The target is a GIY-YIG nuclease family protein from an unclassified Methyloligella, or possibly one domain of it: MSGGWVYVLTNKPNGILYTGVTADLSRRVWQHRSGLSAYFTKRYSLNRLVWCEFHESIEAAIQKERNMKHWPRTWKVRLVLAMNPDWDDLYETINQ

The starting design is a 78-residue minibinder: MPTIQELLDALIELFDSYSGASQYDEFEKRYQKAISNEAKLKEVARELIKAIREEYKDQEIPAEFQEDIKELEEALKQ

Backbone model:
Amino acid sequence: MSGGWVYVLTNKPNGILYTGVTADLSRRVWQHRSGLSAYFTKRYSLNRLVWCEFHESIEAAIQKERNMKHWPRTWKVRLVLAMNPDWDDLYETINQ
Amino acid sequence: MPTIQELLDALIELFDSYSGASQYDEFEKRYQKAISNEAKLKEVARELIKAIREEYKDQEIPAEFQEDIKELEEALKQ
Repeated sequence: MSGGWVYVLTNKPNGILYTGVTADLSRRVWQHRSGLSAYFTKRYSLNRLVWCEFHESIEAAIQKERNMKHWPRTWKVRLVLAMNPDWDDLYETINQ
Repeated sequence: MPTIQELLDALIELFDSYSGASQYDEFEKRYQKAISNEAKLKEVARELIKAIREEYKDQEIPAEFQEDIKELEEALKQ
């Protein structure tokens, strides 16, 4: 019920990475794709969802997102590649 | 036209995207404490620019950093 998602957006394969957290992944990514997002993600068109992870508690998702924001870039890239080696946009997948 | 707050937040996020080291966690905390105080925001911004330049001192700074640093430096003149 009170679950949450940690997610990573990019503008291109191995591009700028943005880590976020949300209770509603589909709506949040739709907002990014529609230009209804914070300055940073809009400025660099960070619209491609390349990684996501569900947590049964929003608090756990928030903690994971906090941890990931302080990871070295290579750890974030490795995490994305493990799930999504081709850097495909996962948006349509999550809407199924 | 982006504000100093928006530019600083974006630069912190870029730094996180490329570096992500625990030493940059301090800038996020200082940024959050400075949100309602423009003089403090400008101080944090200048210190972040110095930190990025030191991190990359003999290396080419990524183009995204150079662009955002330039815009922030211009905003700091005001």

The site has a largely hydrophobic patch, formed by target Ile16, Tyr39, Phe40 and Tyr44, along with His70 and the positively charged Arg43, Lys69, Arg73 and Lys76. The binder's first helix covers much of this surface, its second reaches His70, and its fourth sits against Arg43 and Tyr44. All structures and binding outcomes here are computed, and none has been checked by experiment. Each round mutates the baseline, meaning the best design so far.

## Round 1: Positions 16 and 28

What does D16I + E28G do?

Result: Predicted binding is essentially unchanged, so the baseline stays. On helix 1, binder Ile16 still rests against target Lys69 but lacks the aspartate's salt bridge and backbone hydrogen bond to Lys76. Position 28 makes no lasting contact either way. Binder Leu14 also loses target Tyr44, and binder Ser17 its hydrogen bonds to Arg73. The contacts do not explain why these losses cost so little.

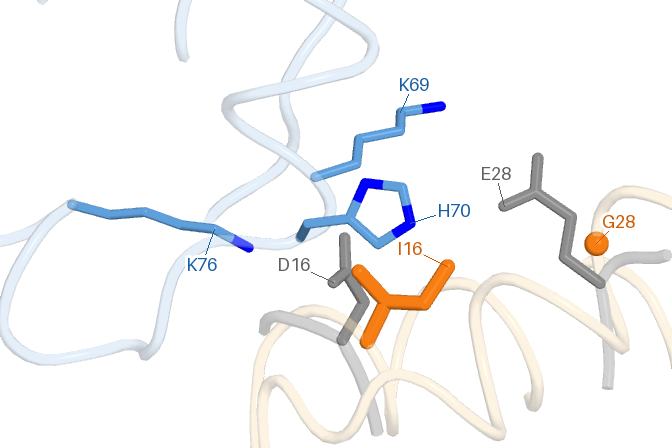
D16I + E28G with target Lys69, His70 and Lys76, showing old side chains in gray, new ones in orange and target residues in blue. Here and below, any dashes link polar atoms that lie close in one sampled model; some don't hold up in repeat predictions, and the text doesn't count them.

## Round 2: Position 25

Does lengthening an acid on helix 2 with D25E matter?

Result: Predicted affinity holds about level, and the mutation is dropped. Glutamate touches and hydrogen-bonds to target His70 as aspartate does, suggesting room for either length. Elsewhere, binder Leu7 loses contact with target Tyr39.

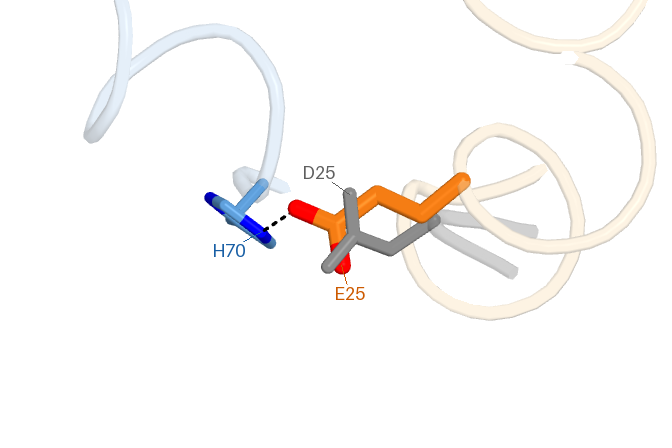
D25E beside target His70.

## Round 3: Positions 6 and 7

How does E6R + L7F fare?

Result: Predicted affinity decreases, and the baseline stands. Both original helix 1 residues lie against target Tyr39, while the variant cannot be placed reliably. Charge reversal near a basic surface or added bulk could be responsible.

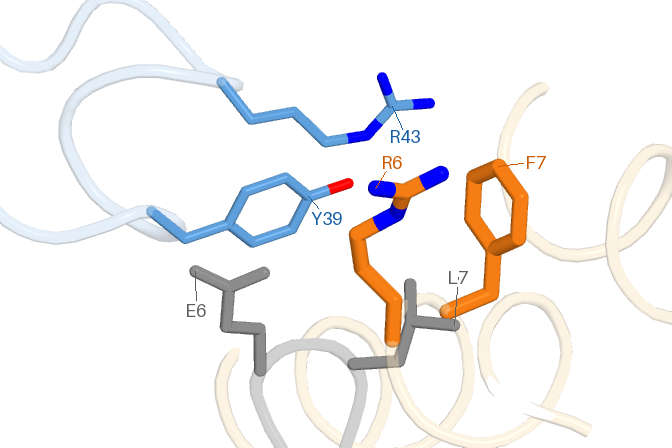
E6R + L7F with target Tyr39 and Arg43.

## Round 4: Position 67

What happens when E67A removes a charge from helix 4?

Result: Predicted binding is much the same, so Glu67 stays. Its salt bridge to target Arg43 gives way to a glancing contact from alanine. The bridge may be dispensable because binder Asp68 and Glu71 also pair with that arginine.

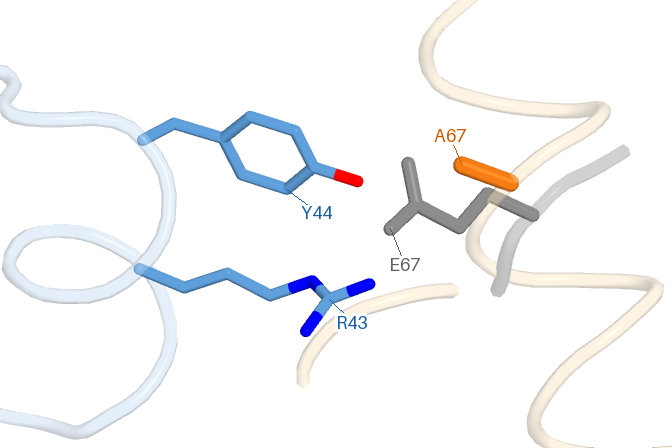
E67A with target Arg43 and Tyr44.

## Round 5: Positions 13 and 16

What if E13Q + D16V removes two acids from helix 1?

Result: Predicted binding is improved, and this becomes the baseline. Binder Gln13 keeps target Phe40 but gives up contact with target Tyr18 and the salt bridge to Lys69. Binder Val16 loses the salt bridge to Lys76, retaining the backbone hydrogen bond to it and the packing against Lys69. Exposed salt bridges may barely repay the cost of shedding water, though neither mutation can be credited alone.

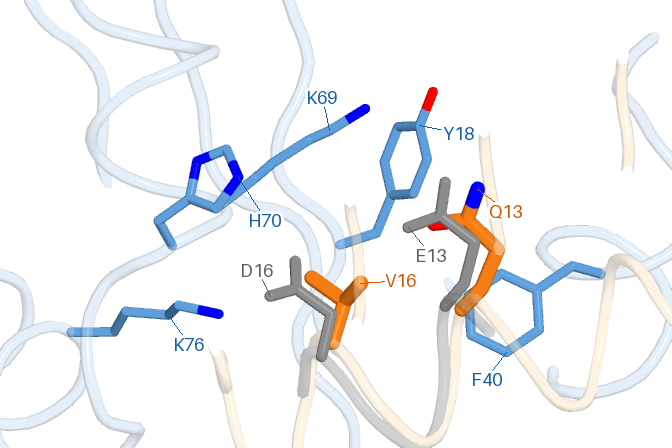
E13Q + D16V with target Tyr18, Phe40, Lys69 and Lys76.

## Round 6: Positions 6, 17 and 18

What follows from E6W + S17Y + Y18I, all on helix 1?

Result: Predicted affinity decreases sharply, and the set is discarded. In the baseline, binder Glu6 meets target Tyr39, binder Tyr18 meets Arg73, and binder Ser17 hydrogen-bonds to Arg73 and the backbone of target Leu17. The variant has no dependable binding geometry. Crowding at position 17 is one possible cause.

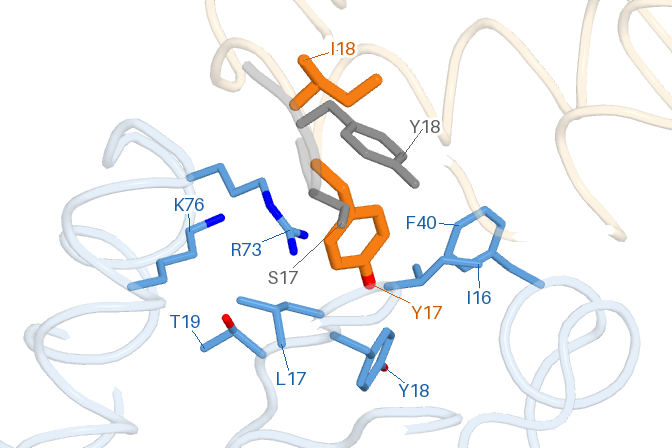
S17Y + Y18I with target Ile16, Leu17, Tyr18 and Arg73.

## Round 7: Positions 6, 17 and 68

How about E6A + S17F + D68M?

Result: This is a far poorer predicted binder and is set aside. The mutations alter contacts with target Tyr39, Leu17, Arg73, Arg43 and Tyr44 at once, and no convincing complex emerges. Phenylalanine lacks serine's hydroxyl and needs much more space, but its share of the damage is unknown.

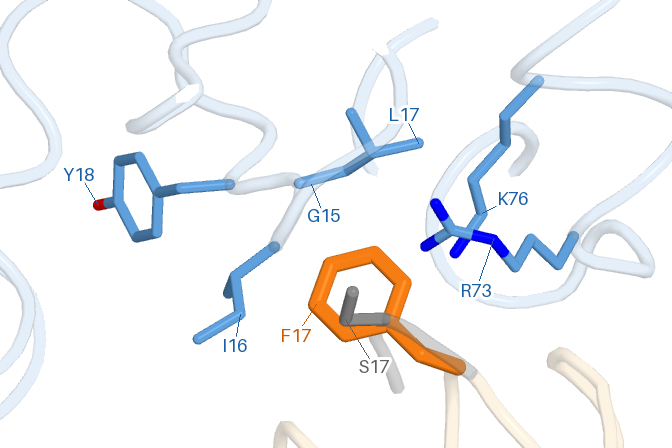
S17F overlaid on the baseline pose, with target Leu17, Arg73 and Lys76.

## Round 8: Positions 6 and 19

What do two new aromatics on helix 1, E6F + S19Y, bring?

Result: Predicted binding is greatly reduced, so neither is kept. Binder Glu6 leans on target Tyr39, while Ser19 only grazes target Pro72 and Arg73. The variant's placement is too uncertain to show which ring causes trouble.

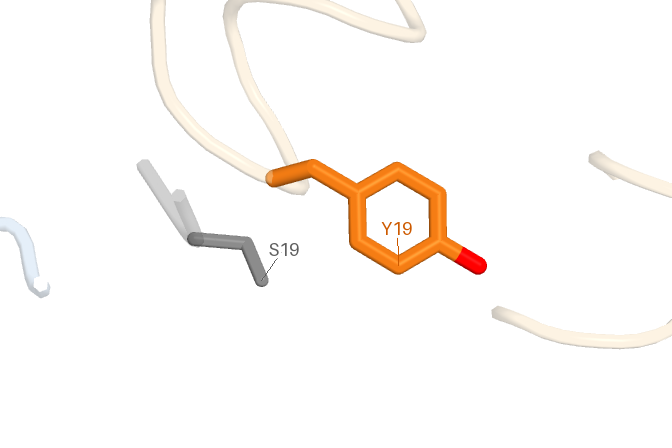
S19Y overlaid on the baseline pose, with no target residue near enough to draw.

## Round 9: Positions 7, 10 and 17

How does helix 1 respond to L7F + A10Q + S17F?

Result: Predicted affinity decreases steeply, leaving the baseline in place. Binder Leu7 and Ala10 normally touch target Tyr39, Ala10 also touches Phe40, and Ser17 nestles against target Leu17. All three grow, and the variant finds no clear fit, perhaps because the helix can no longer approach closely.

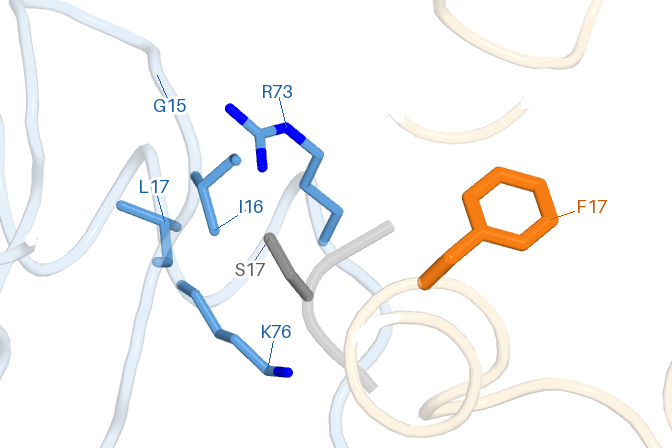
S17F superimposed on the baseline pose, near target Gly15, Ile16, Leu17 and Arg73.

## Round 10: Position 17

What does S17Y do alone?

Result: Predicted binding is severely reduced, and serine stays. This mutation is enough to leave the complex without a reliable arrangement. Serine's close, hydrogen-bonded fit against target Leu17 and Arg73 probably has no room for a ring, consistent with rounds 6, 7 and 9.

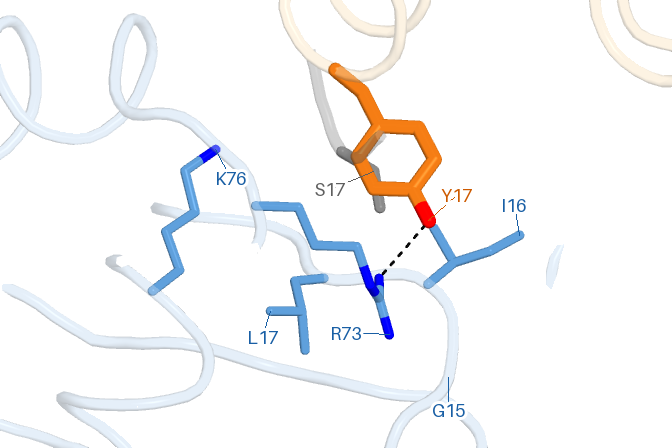
S17Y with target Gly15, Ile16, Leu17 and Arg73.

## Round 11: Position 68

What if D68I swaps an acid on helix 4 for a hydrophobic residue?

Result: Predicted affinity increases, and Ile68 joins the baseline. Aspartate touches target Arg43 and Tyr44, forming a salt bridge with the first and a hydrogen bond with the second. Isoleucine only packs against Arg43, and binder Glu64 loses target Ile16. The contacts alone do not explain the gain, but a modest nonpolar group may be easier to bury here than a charge.

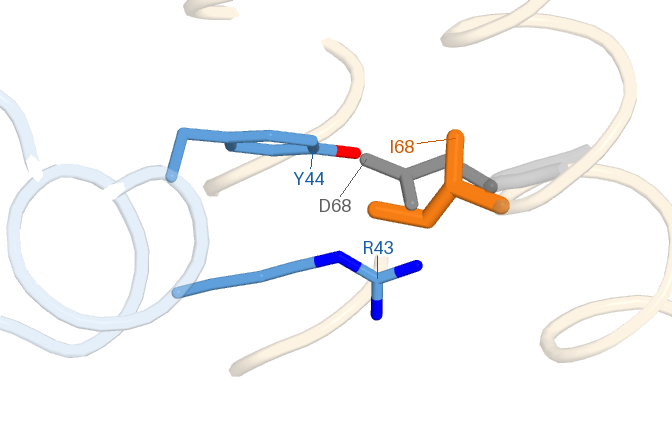
D68I with target Arg43 and Tyr44.

## Round 12: Positions 14, 18 and 25

Where does L14F + Y18R + D25N lead?

Result: The variant is a much poorer predicted binder and is dropped. In the baseline, binder Leu14 sits among target Ile16, Phe40 and Tyr44, binder Tyr18 brushes Ile16 and Arg73, and binder Asp25 hydrogen-bonds to His70. No trustworthy fit remains. Crowding at position 14 or repulsion between the new arginine and Arg73 could contribute.

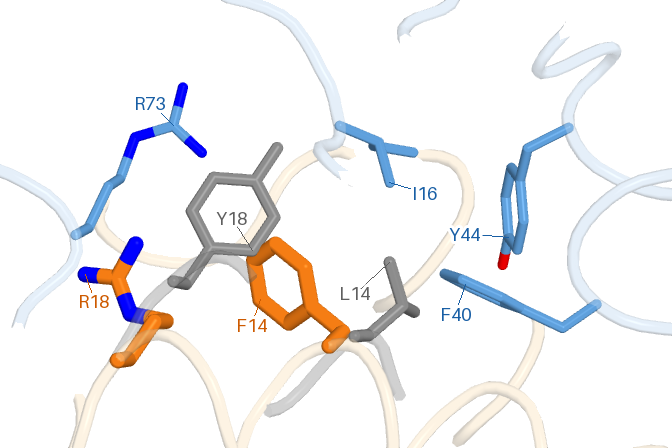
L14F + Y18R overlaid on the baseline pose, with target Ile16, Phe40, Tyr44 and Arg73.

## Round 13: Position 15

Does F15I, on helix 1, make a difference?

Result: Predicted binding is improved, and the mutation is carried forward. Neither side chain touches the target consistently, so contacts offer no explanation. An effect on the binder's own packing is possible.

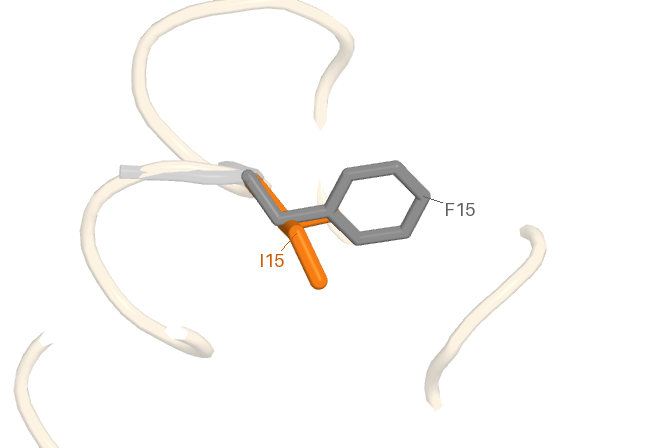
F15I, with no target residue close enough to show.

## Round 14: Positions 47 and 64

What comes of E47D + E64P?

Result: Predicted affinity hardly moves, and the baseline is retained. Position 47, on helix 3, has no stable target contact in either form. On helix 4, proline meets target Ile16 and Tyr44 as glutamate does, suggesting that this contact needs no charge.

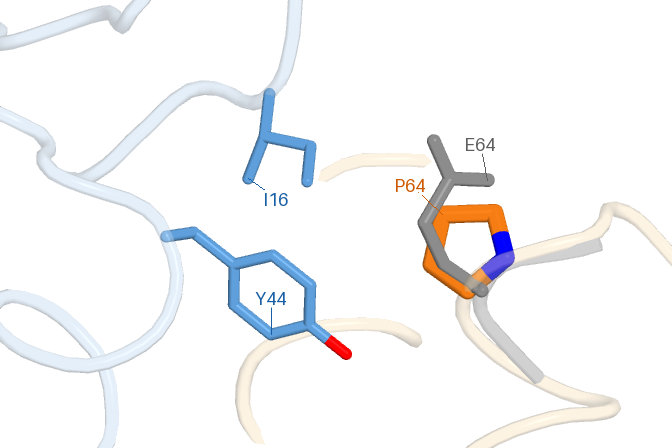
E64P with target Ile16 and Tyr44.

## Round 15: Positions 14 and 25

What is the effect of L14Y + D25L?

Result: Predicted binding is strongly reduced, and both are rejected. Tyrosine replaces the leucine lying against target Ile16, Phe40 and Tyr44, while a leucine side chain cannot reproduce binder Asp25's hydrogen bond to His70. Either could explain why the variant lacks a well-defined position.

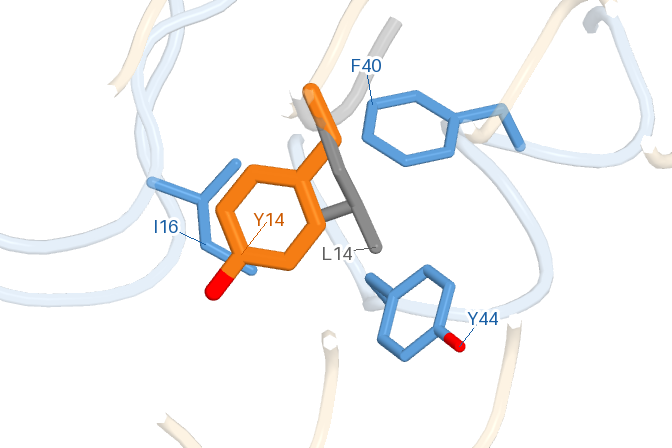
L14Y with target Ile16, Phe40 and Tyr44.

## Round 16: Position 68 again

How does a larger hydrophobic residue, I68W, compare?

Result: Predicted affinity decreases substantially, so Ile68 remains. Isoleucine lies against target Arg43, whereas the tryptophan variant cannot be placed with confidence. Since aspartate and isoleucine both fit, size is the likely limit.

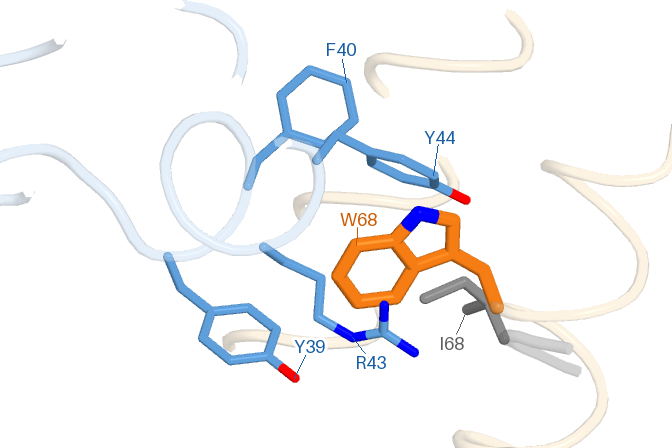
I68W with target Tyr39, Phe40, Arg43 and Tyr44.

## Round 17: Positions 6, 61 and 64

What does E6Q + I61M + E64P change?

Result: It gives a better predicted binder, which becomes the baseline. Binder Gln6 preserves the contact with target Tyr39, Pro64 preserves those with Ile16 and Tyr44, and loop position 61 still makes no sustained contact. Binder Tyr18 now settles against target Ile16 and Arg73, while binder Leu14 loses Tyr44 and binder Ala21 loses a backbone hydrogen bond to Lys69. The gain cannot be assigned to any one mutation.

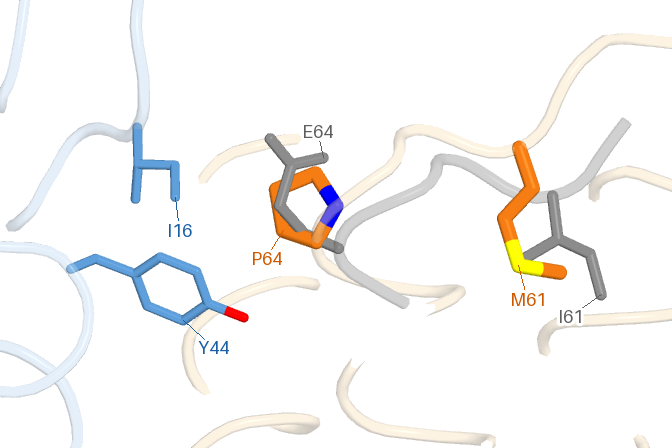
I61M + E64P with target Ile16 and Tyr44.

## What this target wants

The best design carries E6Q + E13Q + F15I + D16V + I61M + E64P + D68I and is a far better predicted binder than the start, with a confidently modelled interface: MPTIQQLLDALIQLIVSYSGASQYDEFEKRYQKAISNEAKLKEVARELIKAIREEYKDQEMPAPFQEIIKELEEALKQ

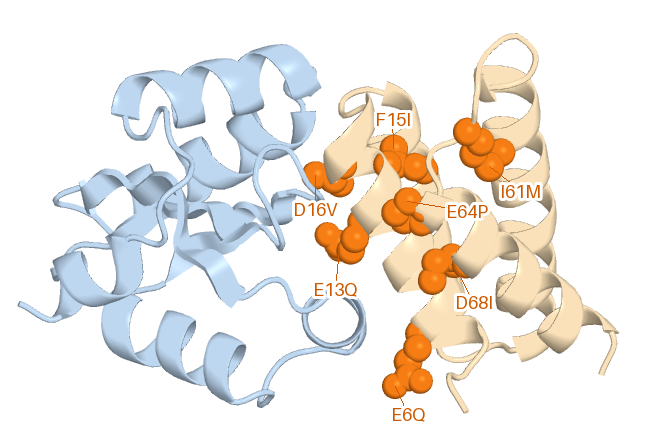
The final complex, with the target in pale blue, the binder in pale orange and mutated side chains as orange spheres.

The predictions favor a close-fitting first helix. Binder Pro2, Gln6, Ala10, Gln13 and Leu14 cover target Tyr39, Phe40 and Ile16 with uncharged side chains. A small serine at position 17 hydrogen-bonds to target Leu17 and Arg73, flanked by nonpolar Val16 against target Lys69 and the binder's aromatic Tyr18 against Ile16 and Arg73. Target His70 is held by the binder's Ala21 backbone and an acid at position 25, where either length serves.

On helix 4, the predictions favor a medium-sized hydrophobic residue at position 68, beside target Arg43 and Tyr44, and accept proline or glutamate at 64. Binder Glu71 keeps a salt bridge to Arg43, but several other bridges appear expendable despite the site's positive charge.

The main thing to avoid is added bulk. Tyrosine at 17 and tryptophan at 68 each sharply reduce predicted binding alone. New aromatics at 6, 7, 14 and 19 are also suspect, although they appear only alongside other mutations.